# Fitting an antibody to the helices and loops of a rhodanese-like protein

A surface that mixes oily and charged groups poses an awkward problem for a binder. Covering the nonpolar side chains is favorable, but it can also strip water from their polar neighbors, which then need new partners. This site on a rhodanese-like protein from the TACK group of archaea presented such a mixture to an antibody Fv. Every structure and every effect on binding described here was computed, and none was measured.

The target sequence was: MAESITKDQLKQEQDQFVIIDVREPDEVANGAIENSQNMPLGLVIRNAKKGQIDDLKDKKICVYCASGYRGNIAADELAKAGFSAINLEGGYMAWTQ

The starting antibody was: VH: QVQLQESGPGLVKPSETLSLTCTVSGFSISNYLMHWVRQAPGKGLEWLGVILDPEFESYNTPFTSRLTISVDTSKNQFSLKLSSVTAADTAVYYCARLGDSELDHWGQGTLVTVSS VL: EIVLTQSPDFQSVTPKEKVTITCRASQSVGNLLHWYQQKPDQSPKLLIKHATTLESGIPSRFSGSGSGTDFTLTINSLEAEDAATYYCQQSHGGQTTFGQGTKLEIK

Co-folded model of the target and the binder:
């Protein structure tokens, strides 16, 4: 299980995180967290393993998906690769409530 | 329009490898987490594993030494290989697609019998 | 491993009755709990996602409630076609599990 952050905590601390949306682009077209970067789940895992996002290793990363499932995978895989990553609890669904 | 179909031998001998393929249509397999689930006769559903090719795969713990899931995106197919089978592996095998966090589409299932 | 325990294992029901099936998780799964219906010789069919959201095309007599560890599937005014086995499924974390199933038969 990856570490998680609530929507209320993230709203208070939003500028402290690089926020990565791991949903597919057509999901993002219907709304996304302001200032988030879209990097679908497979891509974020591949980029972490290949060293393509190593400039994020000194950053705090918050990942999210629609409901939290994909985000938990992403945060856990990023942590295994040496990143500081946390999952938004409840994903975009919780964010927009 | 979204369809999943399992295929493979219906009879496998003990100690051999069970091999199944799921062919999908109406979506690209490379965009979805794809699952295998099985059901022994008269029993409940048992999750086997998931793949997102080639970046991520995860297997149910009892199967980690015997199970391999793989994807052929050019054929829009993913496959299951379960080695060293016994009668306990007799089941209907389903492929299924993850929507957001739920399995929203399932194949019709294929019965595999492990018998000498 | 997160264990899902359904109750009851089996229930004989009369048409038009309200039916309640429960699913208890061994640890919190938030709202990542889904319900499936499986009729004899058919594949499972998604009914409810994220504990409470009715899947498109599913009759409104089905509803889901709960969060965390305690979840309920309700069938208001049971119909004969609802005779089936019902499964809950959690998707918290990287490992998923199913409940053992609840079989409903028509009296």
């Amino acid at each position: 299980m990856a570490e998680s952050i609530t929507k209320d905590q993230l709203k208070q601390e939003q500028d402290q995180f690089v926020i990565i949306d791991v949903r597919e682009p057509d999901e993002v077209a219907n709304g996304a967290i302001e200032n988030s970067q879209n990097m679908p789940l497979g891509l974020v895992i591949r980029n972490a393993k290949k060293g393509q996002i190593d400039d994020l290793k000194d950053k705090k990363i918050c990942v999210y998906c629609a409901s939290g499932y994909r985000g938990n995978i992403a945060a856990d895989e990023l942590a295994k690769a040496g990143f500081s990553a946390i999952n938004l609890e409840g994903g975009y669904m919780a964010w927009t409530q | 329009q979204v369809q999943l179909q399992e295929s493979g031998p219906g009879l496998v001998k003990p100690s051999e490898t069970l091999s199944l393929t799921c062919t999908v249509s109406g979506f690209s397999i490379s965009n979805y987490l794809m699952h295998w689930v099985r059901q022994a006769p008269g029993k409940g559903l048992e999750w086997l594993g998931v793949i997102l090719d080639p970046e991520f795969e995860s297997y149910n713990t009892p199967f980690t030494s015997r199970l391999t899931i793989s994807v052929d995106t050019s054929k829009n197919q993913f496959s299951l290989k379960l080695s060293s089978v016994t009668a306990a592996d007799t089941a209907v095998y389903y492929c299924a697609r993850l929507g957001d966090s739920e399995l929203d589409h399932w194949g019709q299932g294929t019965l595999v019998t492990v018998s000498s | 491993e997160i264990v899902l325990t359904q109750s009851p294992d089996f229930q004989s029901v009369t048409p038009k009755e309200k039916v309640t099936i429960t699913c208890r998780a061994s640890q919190s799964v938030g709202n990542l709990l889904h319900w499936y219906q499986q009729k004899p010789d058919q594949s499972p069919k998604l009914l409810i996602k994220h504990a409470t959201t009715l899947e498109s095309g599913i009759p409104s007599r089905f509803s889901g409630s709960g969060s965390g560890t305690d979840f309920t599937l309700t069938i208001n005014s049971l119909e004969a076609e609802d005779a089936a086995t019902y499964y809950c499924q959690q998707s918290h974390g990287g490992q998923t599990t199913f409940g053992q199933g609840t079989k409903l038969e028509i009296k």

HC and LC mark residues of the antibody's heavy and light chains, numbered sequentially along each chain instead of by an antibody scheme. Residues without a chain label belong to the target.

## The CDR3 loops at Tyr69 and Arg70

The first step changed LC serine 91 to valine, and the modelled interaction got stronger. Both side chains rested against Tyr69, on a target helix, from their place in CDR-L3. Valine offers an aromatic ring more nonpolar surface than serine does, which may explain the gain. There was also an indirect effect, as HC Asp100 picked up a contact with Ala66 and a hydrogen bond to the backbone of Ser67. This design became the current lead.

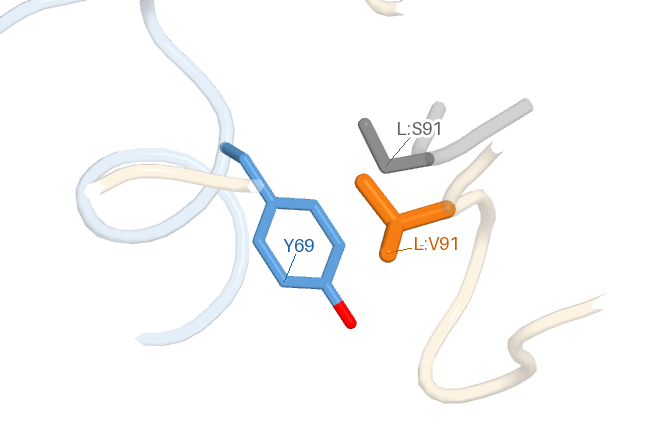
LC serine 91 to valine, with the old side chain in gray, the new one in orange and the target's Tyr69 in blue. The close-ups each come from a single predicted structure, whose polar contacts are dashed; some don't hold up in repeat predictions, and the text doesn't count them.

Mutating HC glycine 99 to leucine in CDR-H3 made predicted binding weaker. Leucine, like glycine, only grazed Arg70, and its neighbor HC Asp100 lost the contact with Ala66. The added bulk, or the loss of glycine's backbone freedom, probably shifted the loop without offering anything in return. Glycine stayed.

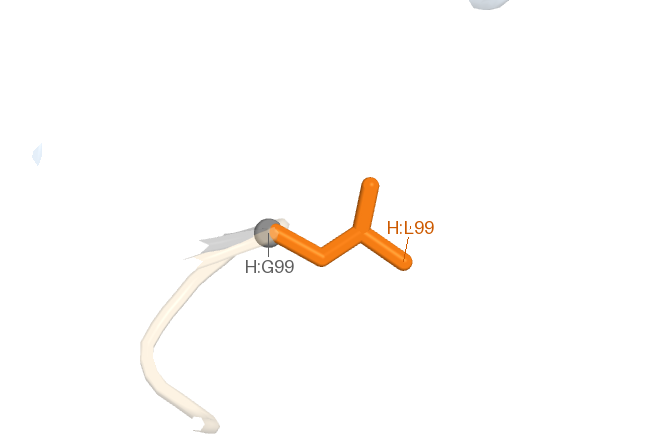
HC glycine 99 to leucine, with no target residue near enough to be drawn.

Next door, HC aspartate 100 to glutamate left the modelled interaction much weaker. Aspartate had nestled against the loop residues Ala66 and Ser67, hydrogen bonded to the side chain and backbone of Ser67, and formed a salt bridge with Arg70. Glutamate kept only the Ala66 contact and brought its negative charge close to that of Glu27. The extra methylene apparently carried the carboxylate away from its partners, so conserving the charge was not enough.

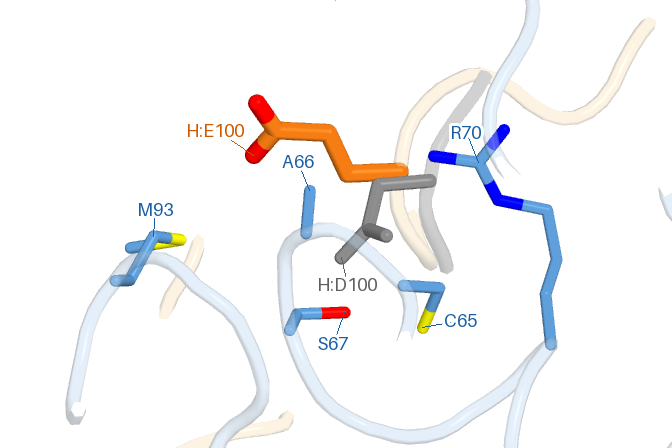
HC aspartate 100 to glutamate, shown with the target's Cys65, Ala66, Ser67, Arg70 and Met93.

## CDR-L1, CDR-H2 and the Ser67 loop

In CDR-L1, LC leucine 32 to isoleucine left predicted binding about the same. Leucine had only brushed Ser67 and Tyr69, whereas isoleucine settled against Ser67, and HC Asp100 gained a hydrogen bond to the backbone of Ala66. The added contacts brought no clear benefit, and the mutation was not carried forward.

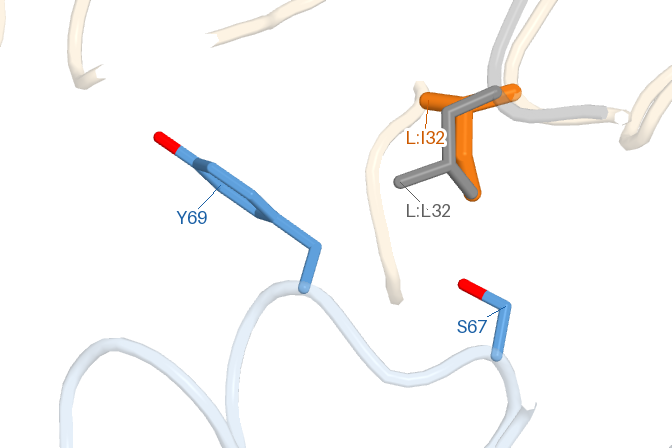
LC leucine 32 to isoleucine beside the target's Ser67 and Tyr69.

When the next step took HC leucine 52 to tyrosine, predicted binding was far weaker. Either residue at this CDR-H2 position lay against Leu41 and Gly42 on a target helix, and the losses appeared elsewhere. HC Leu33 came away from Ile73, HC Asp100 came away from Ala66, and HC Glu55 lost the salt bridge it made with Lys49 in the current lead. The larger ring plausibly acted as a wedge, holding its own contacts while displacing others.

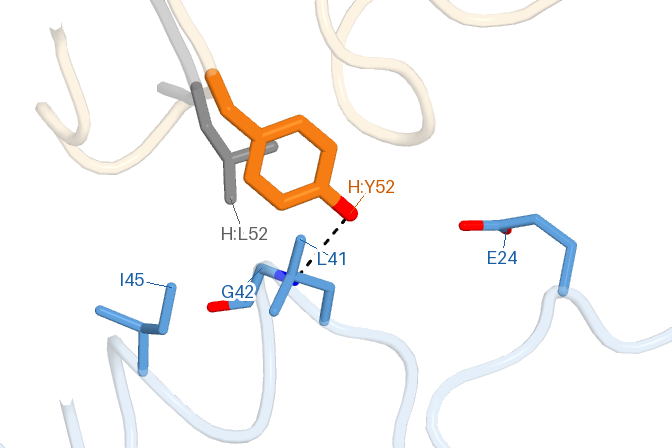
HC leucine 52 to tyrosine among the target's Glu24, Leu41, Gly42 and Ile45.

Back in CDR-H3, HC aspartate 100 to histidine weakened the modelled interaction greatly. Histidine touched Ala66 and hydrogen bonded to Ser67 through its own backbone, but the salt bridge to Arg70 was gone. A mostly neutral ring was probably a poor substitute for a compact anion.

The disturbance also spread. HC Glu55 traded its salt bridge with Lys49 for one with Arg46 and gained contact with Gly42, while HC Leu33 lost Leu41 and HC Leu52 lost Gly42.

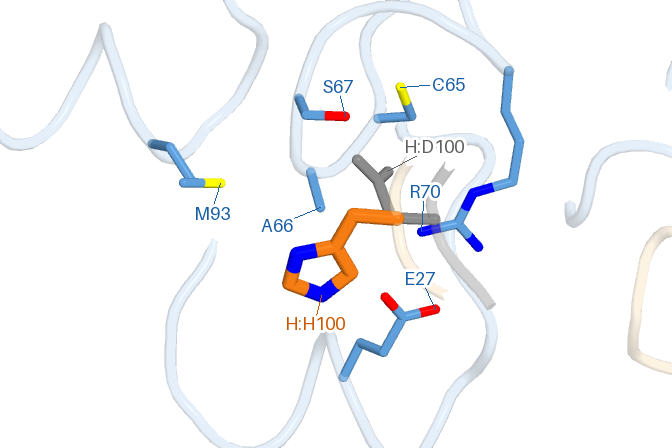
HC aspartate 100 to histidine, with the target's Glu27, Cys65, Ala66, Ser67, Arg70 and Met93.

The mutation of HC aspartate 100 to phenylalanine also gave much weaker predicted binding. The ring found nonpolar contacts with Ala66 and Met93, but it could neither reproduce the hydrogen bonds to Ser67 nor pair with Arg70. Hydrophobic contact seemed unable to repay the loss of that polar network.

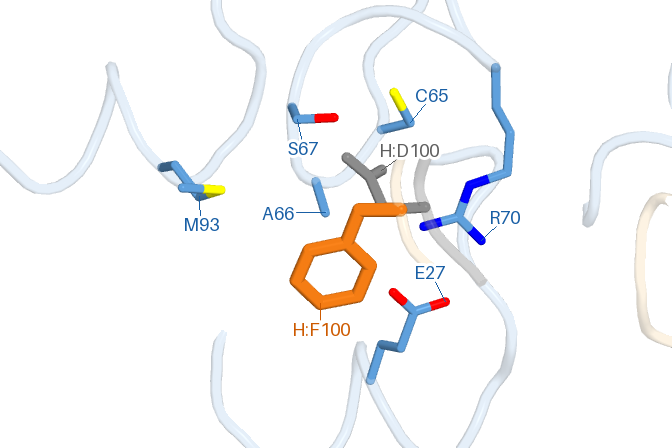
HC aspartate 100 to phenylalanine near the target's Cys65, Ala66 and Ser67, with Glu27, Arg70 and Met93 also drawn.

Changing HC leucine 52 to isoleucine made no appreciable difference to the modelled interaction. Isoleucine covered Leu41 and Gly42 as leucine had. Set beside the tyrosine result, this suggested that the position tolerated different branching as long as the side chain stayed aliphatic and similar in size. The current lead kept leucine.

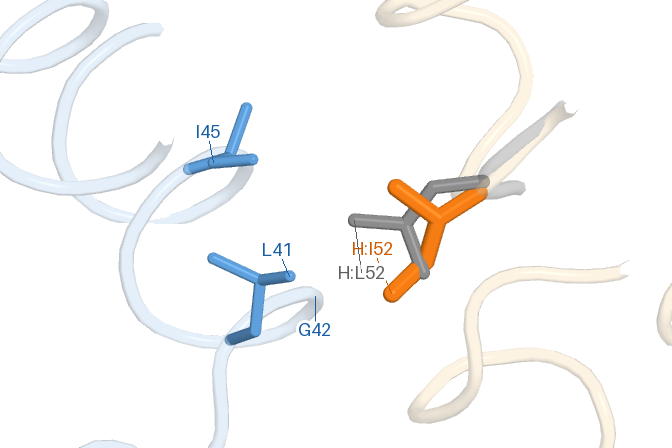
HC leucine 52 to isoleucine facing the target's Leu41, Gly42 and Ile45.

With LC leucine 32 to threonine, predicted binding again held steady. The smaller, more polar side chain kept a glancing contact with Ser67 and gave up the one with Tyr69. Since leucine, isoleucine and threonine all fared alike, this position probably contributed little, and it was left as it was.

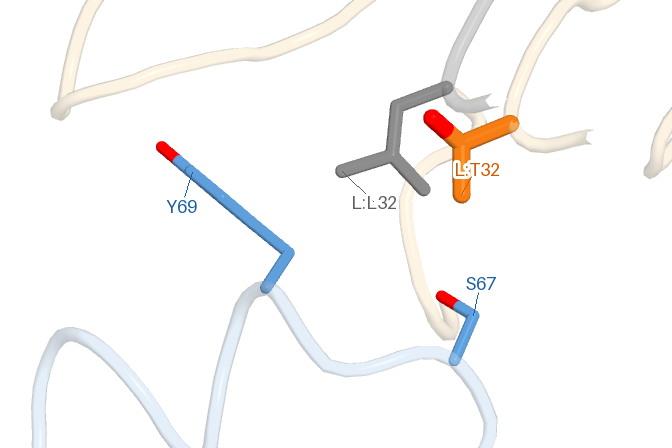
LC leucine 32 to threonine, shown with the target's Ser67 and Tyr69.

The step from HC aspartate 100 to glutamine made the modelled interaction weaker. Glutamine can form hydrogen bonds, yet here it only lay against Ala66, without aspartate's links to Ser67 and Arg70. The penalty was smaller than for glutamate, histidine or phenylalanine, perhaps because a neutral, flexible chain avoided both repulsion from Glu27 and the bulk of a ring. Aspartate remained in place.

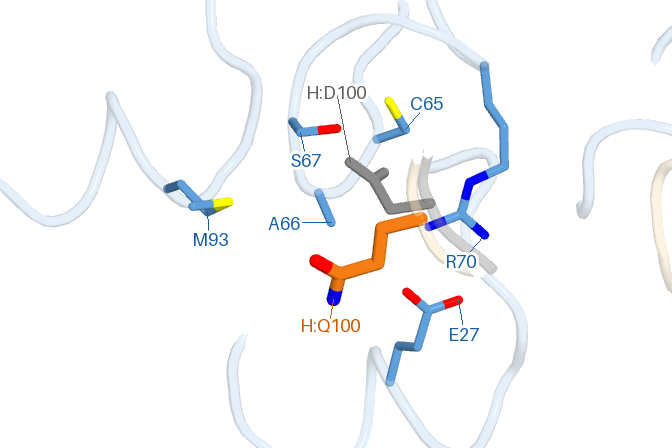
HC aspartate 100 to glutamine amid the target's Glu27, Cys65, Ala66, Ser67, Arg70 and Met93.

## The light-chain loops and the Lys49 helix

In CDR-L3, LC threonine 96 to leucine made predicted binding stronger. The contacts did not explain why: neither residue touched the target consistently, and the only change elsewhere was that HC Leu33 lost its contact with Ile73. Leucine may have improved packing within the antibody, although that is conjecture. The mutation joined LC Val91 in the current lead.

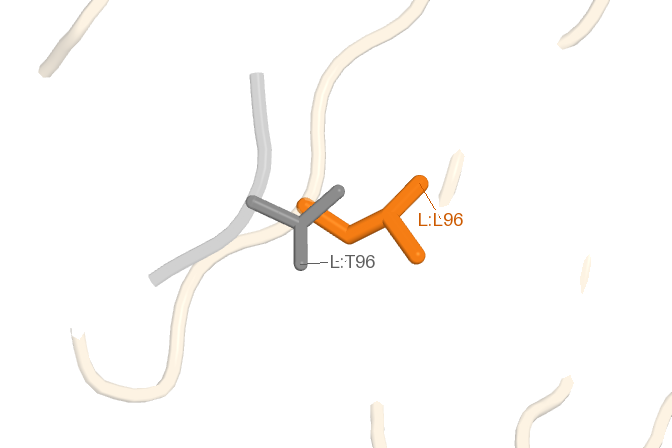
LC threonine 96 to leucine, with no target residue close enough to appear.

On that background, HC glutamate 55 to valine gave a weaker modelled interaction. Glutamate had reached from CDR-H2 to form a salt bridge with Lys49. Valine instead leaned on Ile45 and Arg46 and used its backbone to hydrogen bond with Lys49. These contacts were apparently worth less than a charge pair on a helix carrying both arginine and lysine, and glutamate was retained.

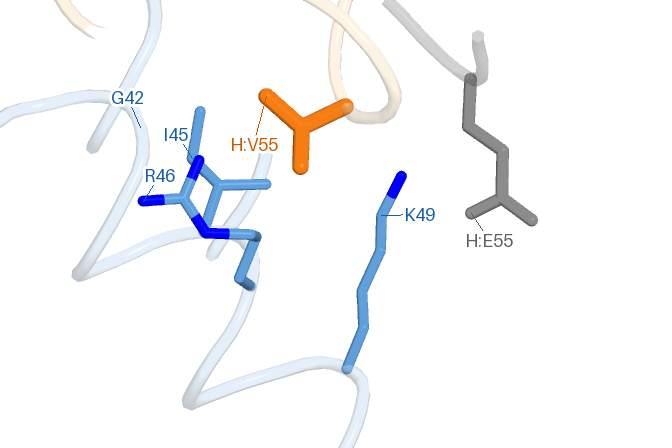
HC glutamate 55 to valine, with the old binder laid onto the new pose beside the target's Gly42, Ile45, Arg46 and Lys49.

Switching LC asparagine 31 to leucine left predicted binding essentially unchanged. The asparagine, in CDR-L1, had only skimmed Met93, and leucine made no lasting contact with the target. There seemed to be little to lose here, and the added nonpolar surface found no partner. The mutation was set aside.

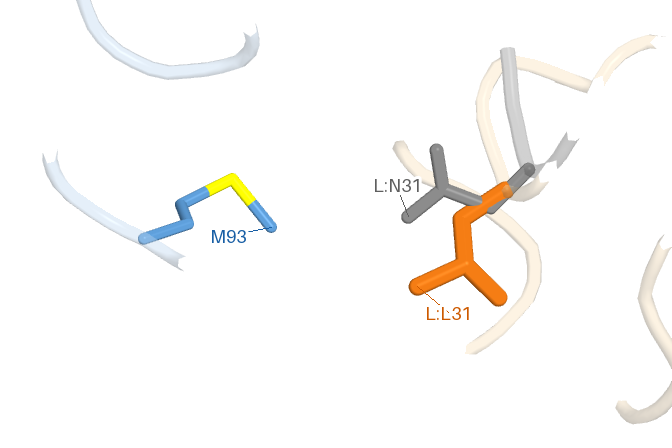
LC asparagine 31 to leucine near the target's Met93.

## Around the Tyr69 ring

After the mutation of LC glycine 93 to valine, the modelled interaction was about as strong as before. The glycine backbone in CDR-L3 had hydrogen bonded to Tyr69, while valine had no persistent target contact. That bond may have been worth little, as often happens when water can take a partner's place. The current lead kept glycine.

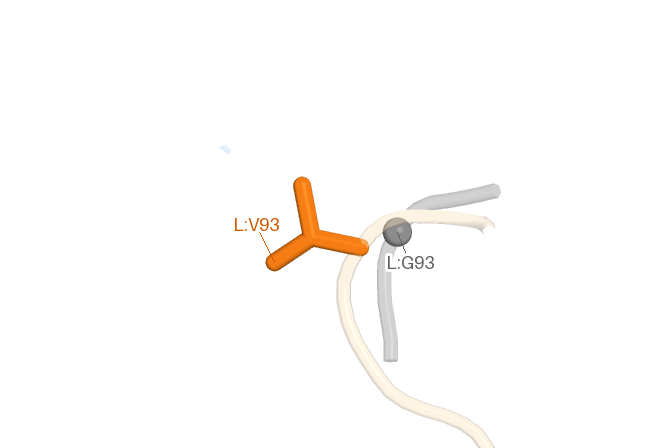
LC glycine 93 to valine, with no target residue within drawing range.

Taking HC serine 101 to asparagine weakened predicted binding. The small CDR-H3 serine had sat snugly against Tyr69, but asparagine made only faint contact with Tyr69 and Ser67. The larger amide probably could not occupy the same space beside the ring, so serine stayed.

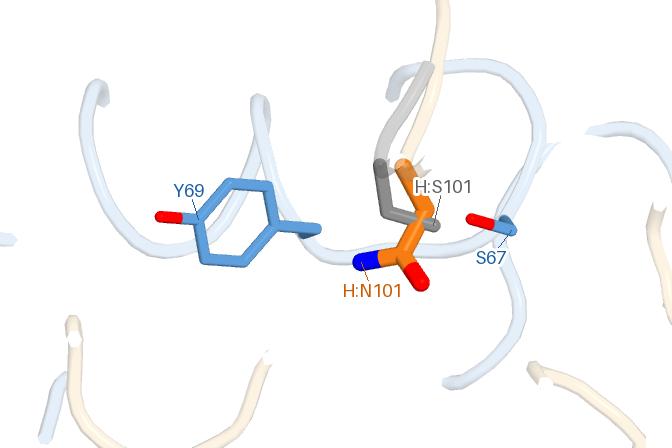
HC serine 101 to asparagine alongside the target's Ser67 and Tyr69.

With LC valine 91 to aspartate, the modelled interaction got weaker. Aspartate preserved valine's contact with Tyr69 and added a hydrogen bond to it, and LC His50 gained a contact with Ser67. The likely cost was removing water from a carboxylate that had no positive partner. Of the residues tried here, nonpolar valine fared better than either serine or aspartate, and it was kept.

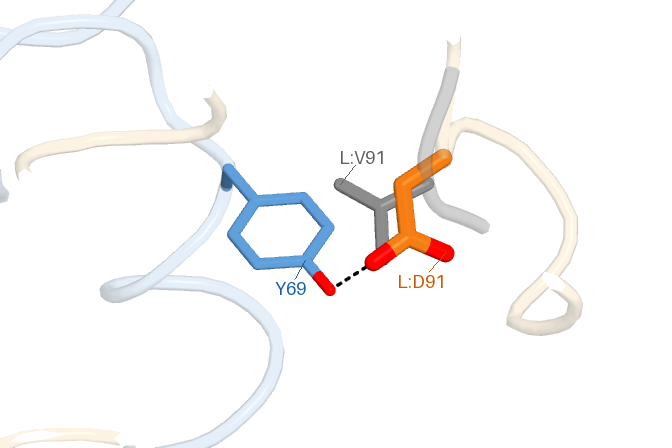
LC valine 91 to aspartate next to the target's Tyr69.

## The interface as a whole

The best design overall carried LC serine 91 to valine and LC threonine 96 to leucine, and its predicted binding was much stronger than that of the starting antibody.

Its sequence was: VH: QVQLQESGPGLVKPSETLSLTCTVSGFSISNYLMHWVRQAPGKGLEWLGVILDPEFESYNTPFTSRLTISVDTSKNQFSLKLSSVTAADTAVYYCARLGDSELDHWGQGTLVTVSS VL: EIVLTQSPDFQSVTPKEKVTITCRASQSVGNLLHWYQQKPDQSPKLLIKHATTLESGIPSRFSGSGSGTDFTLTINSLEAEDAATYYCQQVHGGQLTFGQGTKLEIK

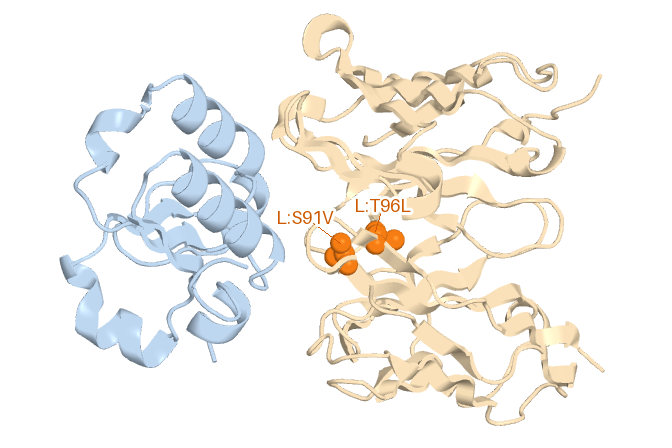
The whole final complex, with the target in pale blue, the antibody in pale orange and the side chains that differ from the start as orange spheres.

The predictions favored a precisely placed negative charge at the Ser67 loop. HC Asp100 supplied it, hydrogen bonding to Ser67 and pairing with Arg70, and longer, neutral or aromatic replacements all fared worse. They also favored glutamate over valine at HC position 55, opposite Lys49.

Around Tyr69, the preference was for compact side chains: nonpolar valine at LC position 91 and serine at HC position 101. Against Leu41 and Gly42, HC position 52 did best with a medium aliphatic residue, either leucine or isoleucine. Leucine was also favored at LC position 96, despite having no steady hold on the target. Other modelled contacts, including HC Leu98 on Tyr69, HC Leu33 on Leu41 and HC Phe56 on Ile73 and Glu77, went untested, while LC positions 31, 32 and 93 tolerated the mutations tried.

The predictions argued against extra bulk at HC positions 52, 99 and 101, against giving up the salt bridges for nonpolar contact, and against placing a carboxylate beside Tyr69. On this target, they favored acidic residues where a positive partner was within reach, and modest, well-fitting side chains over the nonpolar patches.